# A nanobody interface on the U-box domain of Prp19

A tyrosine on a helix of the target lies against two leucines and a histidine from the CDR3 of the starting nanobody. The target is the U-box domain of human pre-mRNA-processing factor 19 (Prp19), and the site extends from this helix across an N-terminal loop and a loop that follows the helix.

Target sequence: SLICSISNEVPEHPCVSPVSNHVYERRLIEKYIAENGTDPINNQPLSEEQLIDIKVAHPIRPKPPSATSIPA

Starting nanobody sequence: QVQLQESGGGLVQPGGSLRLSCAASGFTSSHNTMSWVRQAPGEGREWVSSISWIDGSEYYDDSVKGRFTIARDNVKNTLYLLMDSLKSDDTAVYYCTTLAFDKDDDTLGHVWGQGTQVTVSS

This is the structural model for those sequences.
């Protein structure tokens, strides 16, 4: 299953750390890297440019309607 | 609230062994990363070992590889560090820590225990 190793939830923008092979929500792992410079799982050096985006099928996302439609 | 409590530290001679425990309380969900970090007097914190709750992968700093073993008990929500072949350089306060994310206020940070003293001296 595609679960973020920080939040334990399905990430909206999943990516993989090549140093740990763990999946993260991109914004969360980027926040961690900015403060620590490492992968939280194994403390290995990690930079944002190393992250590998995971392609997902076109997800059906809930979209709040503008003034012309009802919320899903 | 989230609380971590370490135990098992003590005074041992070089070559001795200790088992540290870290009991987690107040958590309502599994944690994917739990770690041991140590701090010698007058020094910064030094990462020692981590374990992934998802796949059980164990990670060690090179200085402890082959001597320390990290382990977990998912039922008791307890983290262990089995330390063998202890050296004077291992003297430190040992902390367990976990990375916590609070989605309600979007905060990401480590929760720390109080630490347990390990002293390796003759």
């Amino acid at each position: 299953s595609l679960i973020c190793s920080i939040s334990n939830e399905v990430p909206e923008h999943p990516c993989v750390s090549p140093v740990s092979n763990h999946v993260y929500e991109r914004r969360l792992i980027e926040k961690y890297i900015a403060e620590n410079g490492t992968d939280p799982i194994n403390n290995q050096p990690l930079s944002e440019e190393q992250l590998i985006d995971i392609k997902v099928a076109h997800p059906i996302r809930p979209k709040p309607p503008s003034a012309t439609s009802i919320p899903a | 609230q989230v609380q971590l409590q370490e135990s098992g530290g003590g005074l041992v001679q070089p070559g001795g062994s200790l088992r540290l425990s870290c009991a987690a309380s107040g958590f309502t969900s599994s944690h994917n990363t739990m770690s041991w970090v140590r701090q010698a007097p007058g020094e910064g914190r030094e990462w020692v070992s981590s374990i992934s709750w998802i796949d059980g992968s164990e990670y060690y700093d090179d200085s402890v590889k082959g001597r320390f073993t990290i382990a977990r008990d998912n039922v008791k929500n307890t983290l262990y560090l089995l330390m063998d072949s202890l050296k004077s350089d291992d003297t430190a306060v040992y902390y367990c820590t976990t990375l916590a994310f609070d989605k309600d206020d979007d905060t990401l940070g480590h929760v720390w225990g109080q630490g347990t003293q390990v002293t390796v001296s003759s």

All structures and binding outcomes described here come from computation, not measurement. Residues are numbered sequentially along each chain, without an antibody numbering scheme. Each candidate carries one or more edits to the binder and is compared with the template, the best design up to that point.

## CDR3 and the target helix

The first candidate carries Phe101→Ile, replacing a CDR3 ring that rests against target Ser7 and Leu28. It is predicted to bind worse. Isoleucine keeps the contact with Leu28 but loses Ser7, which suggests that it covers less of the surface between the target's loop and helix.

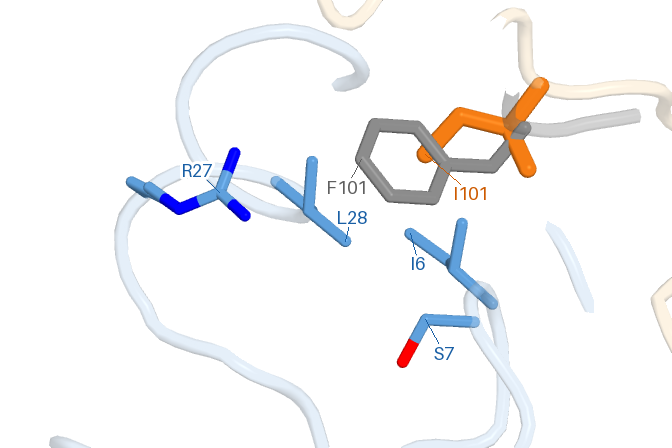
Phe101→Ile, with the old side chain in gray, the new one in orange, and target Ile6, Ser7, Arg27 and Leu28 in blue. These views use one predicted model apiece and draw its polar contacts as dashes; only those that persist from model to model count as bonds in the text.

Phe101→Val puts a still smaller residue in place of the ring that spans target Ser7 and Leu28. This candidate also underperforms in silico. Valine touches target Ile6 and Leu28 but not Ser7, and, as with isoleucine, binder Leu99 loses target Pro40. A branched aliphatic group seems a poor substitute for the broad phenyl ring.

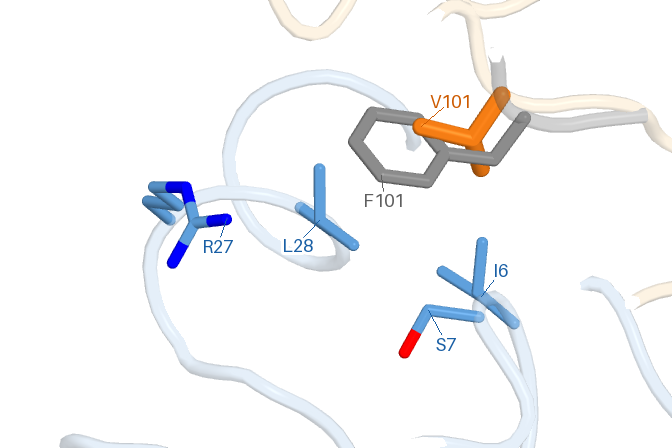
Phe101→Val beside target Ile6, Ser7, Arg27 and Leu28.

Leu99→Phe, Lys103→Arg and Leu108→Ile come together in CDR3. In the template, Leu99 lies against target Ile6, Tyr32 and Pro40, Lys103 forms a salt bridge with target Glu9, and Leu108 touches target Lys31 and Tyr32. Predicted binding is essentially unchanged. Phe99 and Arg103 keep their predecessors' partners, while Ile108 trades target Tyr32 for Ile6 and Leu28. Conserving hydrophobicity and charge may explain the tolerance, although opposing effects could also cancel.

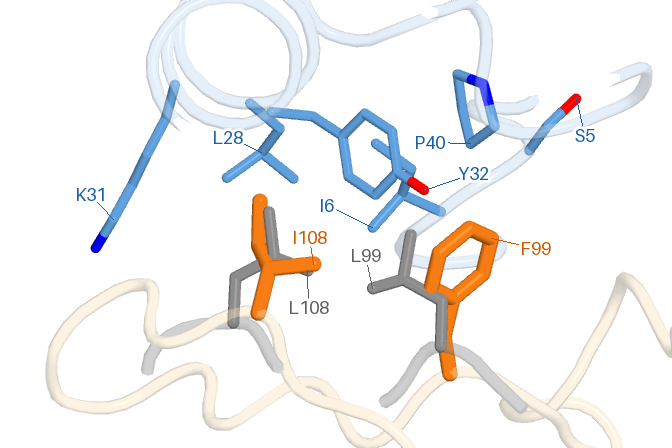
Leu108→Ile and Leu99→Phe among target Ile6, Leu28, Lys31, Tyr32 and Pro40.

Leu108→Tyr enlarges the side chain that sits on target Lys31 and Tyr32. The candidate performs much like the template in silico. The new tyrosine retains both contacts, reaches target Ile6 and Leu28, and hydrogen-bonds to target Glu35 and the Tyr32 backbone. There appears to be room for a ring, but losses elsewhere, including that of binder Leu99 against target Pro40, may offset the gains.

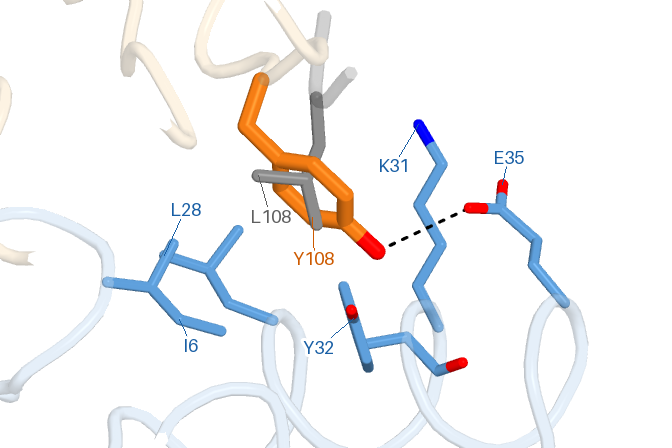
Leu108→Tyr with target Ile6, Leu28, Lys31, Tyr32 and Glu35.

## CDR1, CDR2 and the flanks of CDR3

In CDR1, Asn32→Arg replaces a residue that touches target Ser5 and hydrogen-bonds to target Asn8 and the backbone of Cys4 and Ser5. The edit is expected to hurt, though with some uncertainty. Arginine merely leans on Asn8, and is perhaps too long to present its polar end to the nearby backbone.

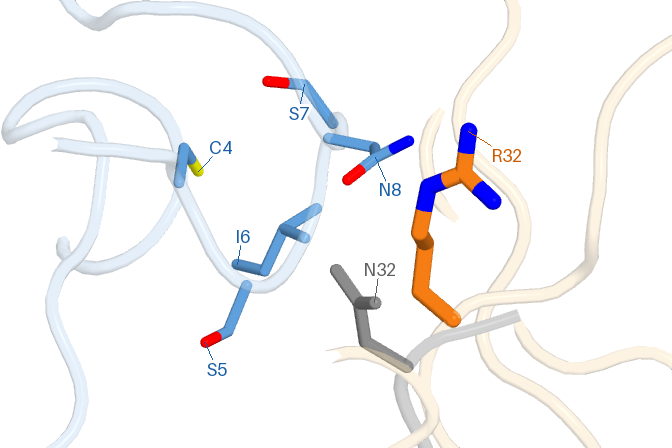
Asn32→Arg beside the target loop from Cys4 to Asn8.

Asn32→Thr offers a hydroxyl in place of the amide that bonds to target Cys4, Ser5 and Asn8. Little difference in binding is predicted. Threonine keeps the hydrogen bond to the Ser5 backbone and touches Asn8, which gains a backbone hydrogen bond with binder Ser29. A short polar residue apparently suffices.

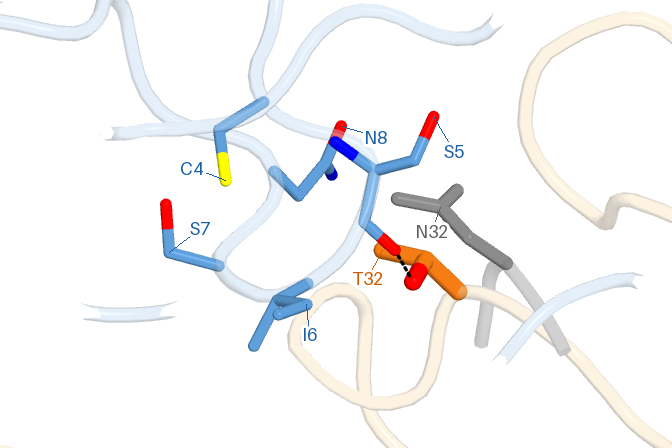
Asn32→Thr with target Cys4, Ser5, Ile6, Ser7 and Asn8.

Back in CDR3, Leu108→Asp places a carboxylate where leucine meets target Lys31 and Tyr32. The candidate is predicted to bind far more weakly. No reliable bound arrangement emerges, so its contacts cannot be described. A plausible cause is the cost of stripping water from a short, charged group on a surface that accepts leucine and tyrosine.

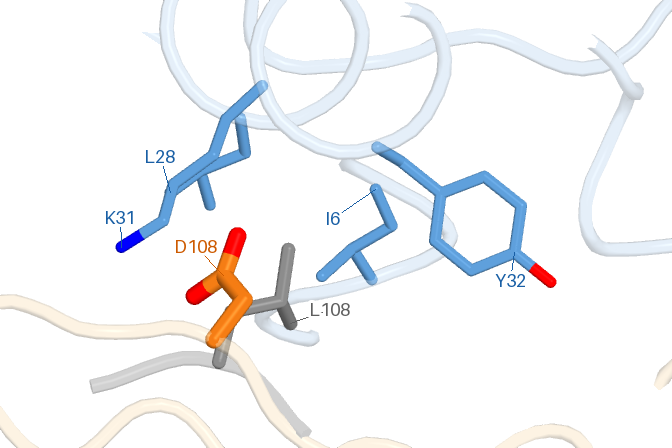
Leu108→Asp shown with target Ile6, Leu28, Lys31 and Tyr32.

Ser52→Asn lengthens a CDR2 residue that only grazes target His22. Slightly worse binding is predicted. Asparagine makes no more than glancing contact with target His22 and Ile41. Elsewhere, binder Asp106 gains a salt bridge to target Lys31, while binder Ile54, Leu99 and His110 lose packing. The local contacts offer no clear explanation.

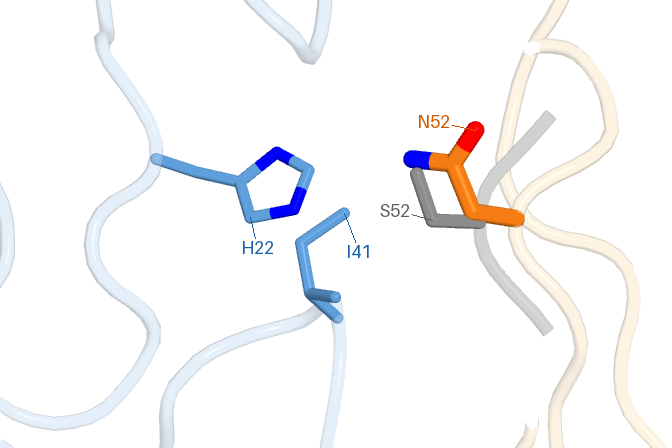
Ser52→Asn near target His22 and Ile41.

Asn32→Ser shortens the CDR1 side chain that engages target Cys4, Ser5 and Asn8. In silico, the candidate is about level with the template. Serine confines its hydrogen bonding to Asn8, and binder Ser29 and His31 pick up contacts with the same target loop. As with threonine, neighbouring residues seem able to compensate.

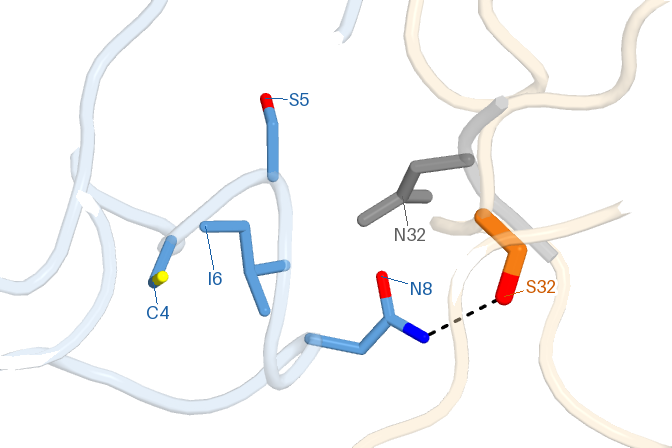
Asn32→Ser beside target Cys4, Ser5, Ile6 and Asn8.

Lys103→Tyr exchanges the CDR3 partner of target Glu9 for a neutral aromatic residue. The result is predicted to bind more weakly. Tyrosine hydrogen-bonds to the backbone of target Ser7, but the salt bridge is gone, and binder Trp47, Tyr59 and Leu99 each lose some packing. The new bond probably cannot replace a positive charge facing Glu9.

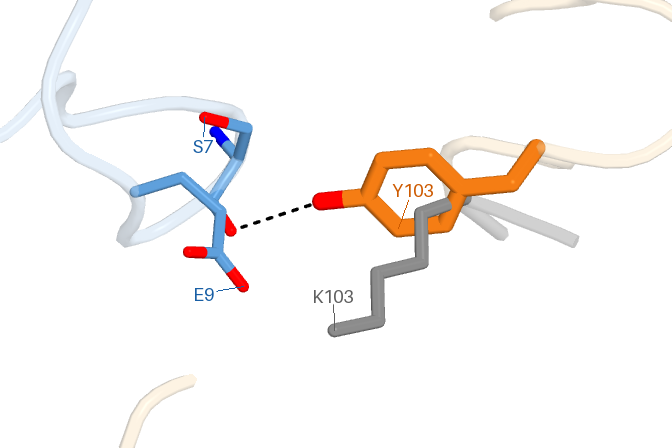
Lys103→Tyr with target Ser7 and Glu9.

Asp55→Glu extends an acidic CDR2 residue that is scarcely in contact with target His22. The edit is expected to make no appreciable difference. Glutamate remains just as marginal, as might be expected of a conservative change at the edge of an interface.

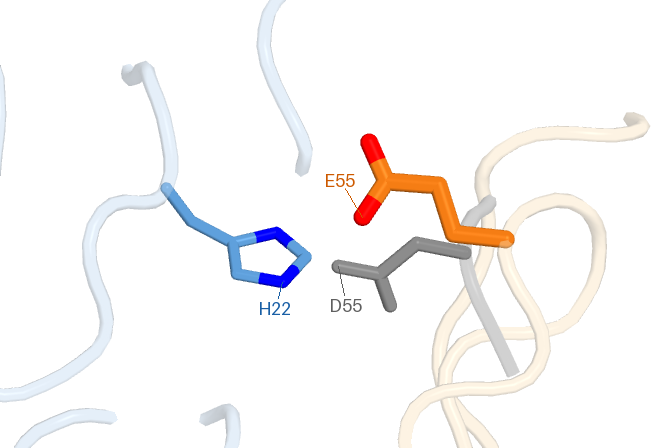
Asp55→Glu near target His22.

## The target's N-terminal loop and its surroundings

The next candidate combines Ser52→Asn, Ile54→Arg and Lys103→Arg. The original residues respectively brush target His22, rest on target Ser5 and pair with target Glu9. Predicted binding stays about the same. Asn52 now lies against His22, Arg54 touches target Ile3 and hydrogen-bonds to target Asn8, and Arg103 keeps the salt bridge. Packing lost by binder Tyr59, Phe101 and Leu108 may balance these gains.

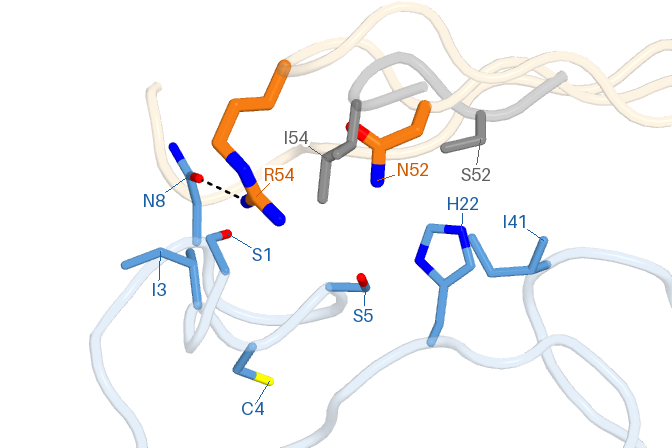
Ile54→Arg and Ser52→Asn with target Ile3, Ser5, Asn8, His22 and Ile41.

Ser30→Tyr, Asp55→Tyr and Leu108→Glu alter one residue in each CDR. Ser30 and Asp55 only skim target Asn8 and His22, respectively, whereas Leu108 lies on target Lys31 and Tyr32. The combination underperforms in silico and yields no dependable model of the complex. An acid at binder position 108 is a suspect, given the aspartate result, but the tyrosines may also contribute.

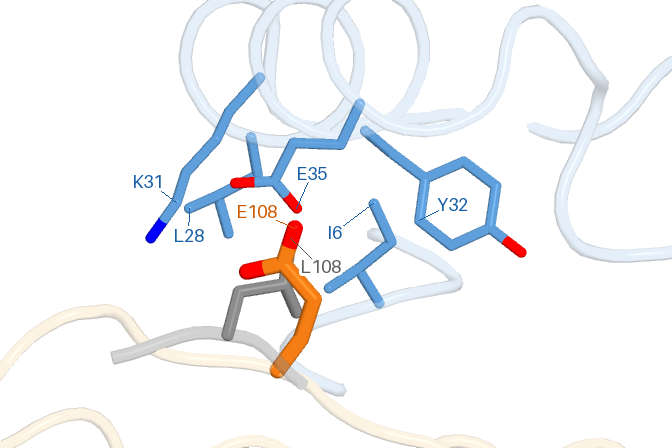
Leu108→Glu shown with target Ile6, Leu28, Lys31, Tyr32 and Glu35.

Ile54→Arg is then made alone, replacing the CDR2 isoleucine that rests on target Ser5. This candidate is predicted to bind better and succeeds the starting design as the template. Arginine lies along target Ile3 and hydrogen-bonds to target Asn8, with no contacts lost elsewhere. Its aliphatic stem and polar tip probably suit this mixed surface, a benefit that the accompanying edits may have masked earlier.

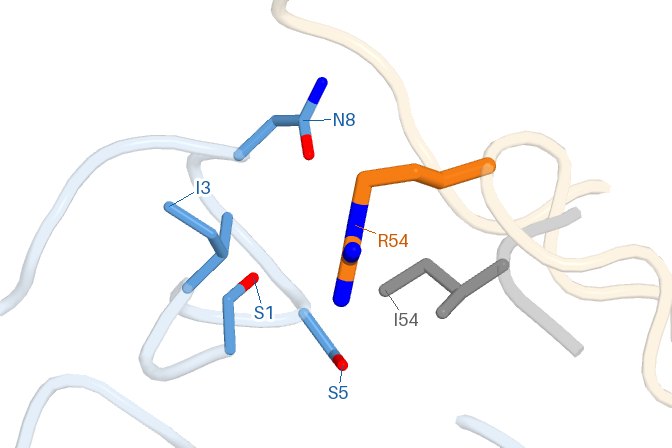
Ile54→Arg beside target Ser1, Ile3, Ser5 and Asn8.

## Contacts across the three CDRs

Asn32→Tyr, Ser52→Asn and His110→Thr are made on the Arg54 template. Here binder Asn32 only brushes target Ser5 and Asn8, Ser52 skims target His22 and Ile41, and His110 in CDR3 leans on target Tyr32. Together the edits are expected to hurt. The binder's new tyrosine makes a backbone hydrogen bond with Asn8, and Asn52 settles against His22, but Thr110 finds no lasting partner. Losing the histidine contact may matter, though its effect is not isolated.

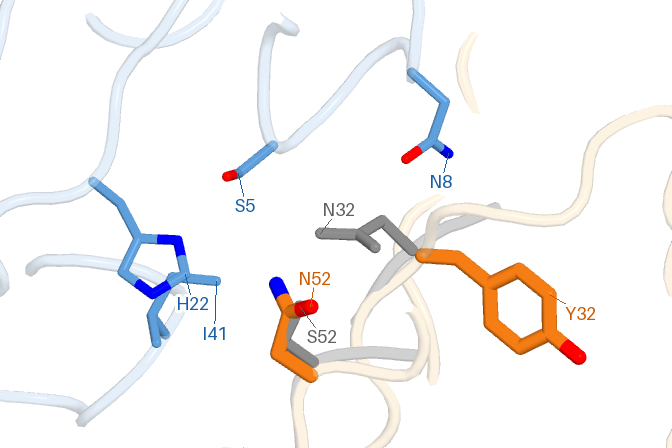
Ser52→Asn and Asn32→Tyr with target Ser5, Asn8, His22 and Ile41.

His110→Phe changes only the ring that meets target Tyr32. The candidate is predicted to bind worse. Phenylalanine preserves that contact, while binder Leu99 loses target Pro40 and binder Asp106 gains a backbone hydrogen bond with target Lys31. Histidine's polarity or smaller size may be useful here, but the contacts do not settle the question.

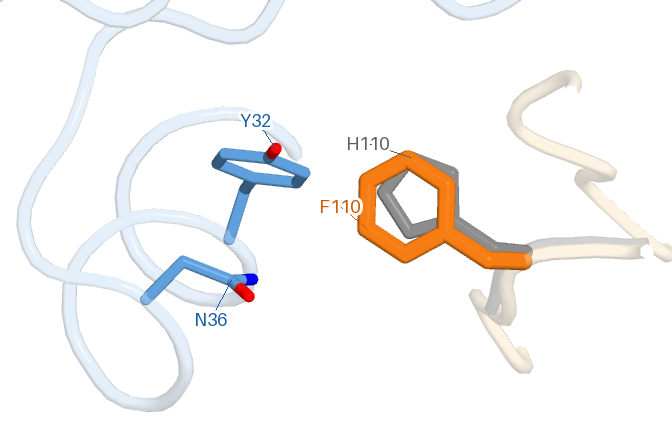
His110→Phe near target Tyr32 and Asn36.

Lys103→Arg, now on its own, changes the basic group paired with target Glu9. It slightly outperforms the template in silico and is carried forward alongside Arg54. The salt bridge persists, and binder Asn32 gains packing against target Asn8. The broad guanidinium group may engage the carboxylate a little more favorably than lysine's amine.

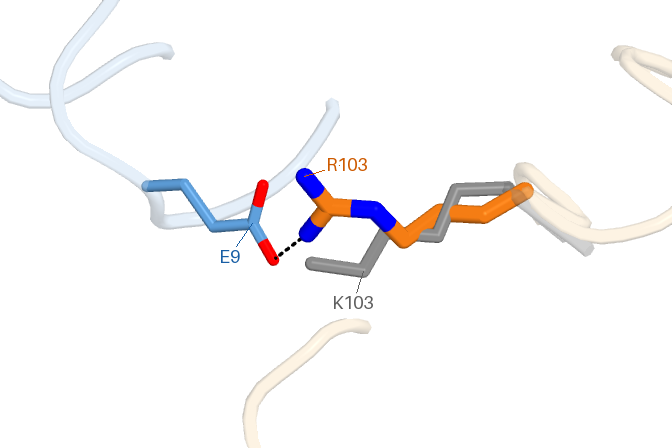
Lys103→Arg with target Glu9.

Asn32→Ser, Leu99→Met and Phe101→Tyr follow as a group. In this template, Asn32 bonds to the backbone of target Ser5 and touches target Asn8, Leu99 sits among target Ile6, Tyr32 and Pro40, and Phe101 meets target Leu28. Far weaker binding is predicted. Yet Ser32 keeps the backbone bond, Met99 keeps leucine's partners, and Tyr101 adds contact with target Ser7 and a hydrogen bond to target Arg27. Binder Thr33 does lose target Ile41, but the contacts hardly explain so large a change. Since serine was tolerated in the starting design, suspicion falls on methionine's flexibility, tyrosine's hydroxyl, or the combination.

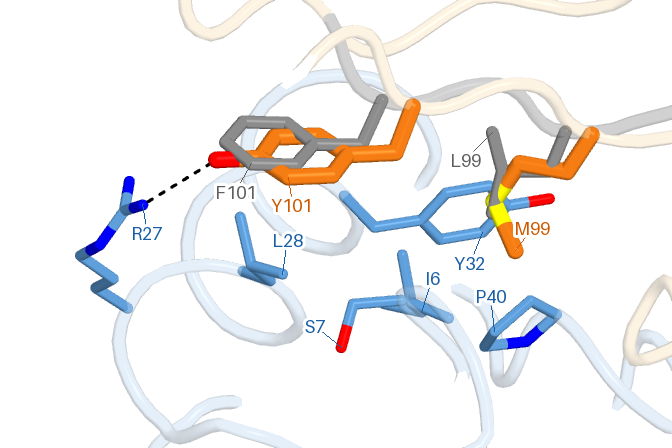
Leu99→Met and Phe101→Tyr among target Ile6, Ser7, Arg27, Leu28, Tyr32 and Pro40.

Another candidate joins Thr33→Ile, Ser52→Asn and Ala100→Ser. Thr33 in CDR1 touches target Ile41, Ser52 grazes target His22 and Ile41, and Ala100 in CDR3 has no consistent partner. It is predicted to bind far more tightly, and all three edits enter the template. Ile33 reaches target Ser5, Ile6, Pro40 and Ile41, while Asn52 both touches and hydrogen-bonds to His22. Ser100 makes no stable contact, and hydrogen bonds from binder Ser50 to the Ile41 backbone and from binder Arg54 to Ser5 disappear. Hydrophobic filling between the two target loops is an attractive explanation, particularly as Asn52 alone slightly underperformed earlier, but no candidate separates the contributions in this template.

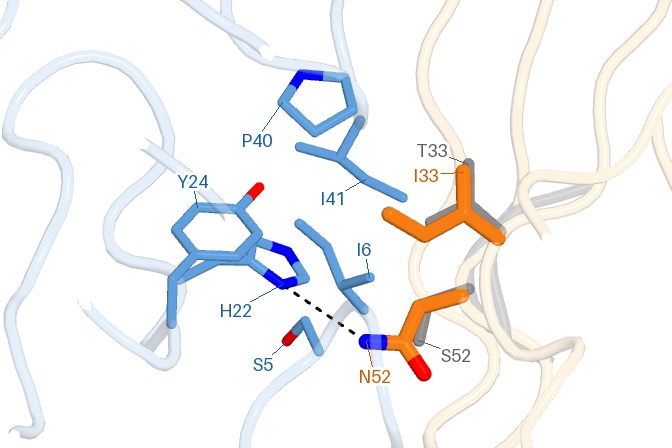
Thr33→Ile and Ser52→Asn with target Ser5, Ile6, His22, Tyr24, Pro40 and Ile41.

## The interface as a whole

The best design overall carries Thr33→Ile, Ser52→Asn, Ile54→Arg, Ala100→Ser and Lys103→Arg. It is predicted to bind far better than the starting nanobody, and its interface is modelled with confidence.

Final nanobody sequence: QVQLQESGGGLVQPGGSLRLSCAASGFTSSHNIMSWVRQAPGEGREWVSSINWRDGSEYYDDSVKGRFTIARDNVKNTLYLLMDSLKSDDTAVYYCTTLSFDRDDDTLGHVWGQGTQVTVSS

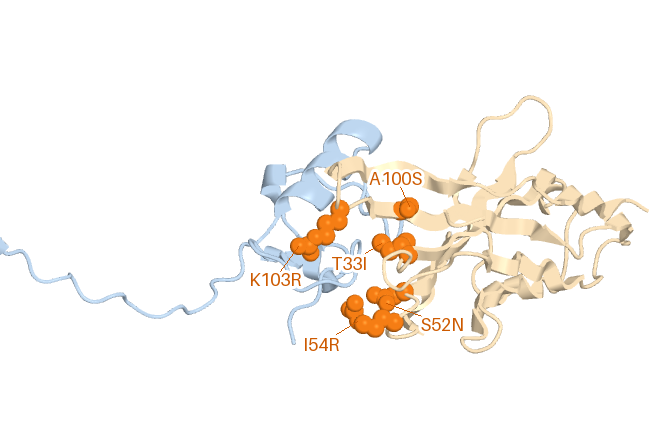
The final complex, with the target in pale blue, the binder in pale orange, and side chains that differ from the start as orange spheres.

The predictions favor a hydrophobic center, with binder Leu99 against target Ile6, Tyr32 and Pro40, and binder Phe101 on target Leu28. Binder Ile33, bridging the target loops, and Asn52, bonded to target His22, are favored as a set with Ser100. Binder Trp47 and Tyr59 on the target loop around Asn42, and binder Asp106 paired with target Arg27 and Lys31, extend the interface but remain untested.

Around this center, the predictions favor arginine at binder position 54, facing target Ile3 and Asn8, and a positive charge at 103, preferably arginine, facing target Glu9. Binder position 32 accepts small polar residues, 108 accepts leucine or tyrosine, and 110 does best with histidine. The choices to avoid in the binder are an acid at 108, small branched residues at 101, tyrosine in place of the charge at 103, phenylalanine at 110 and, less certainly, a bulky side chain at 32.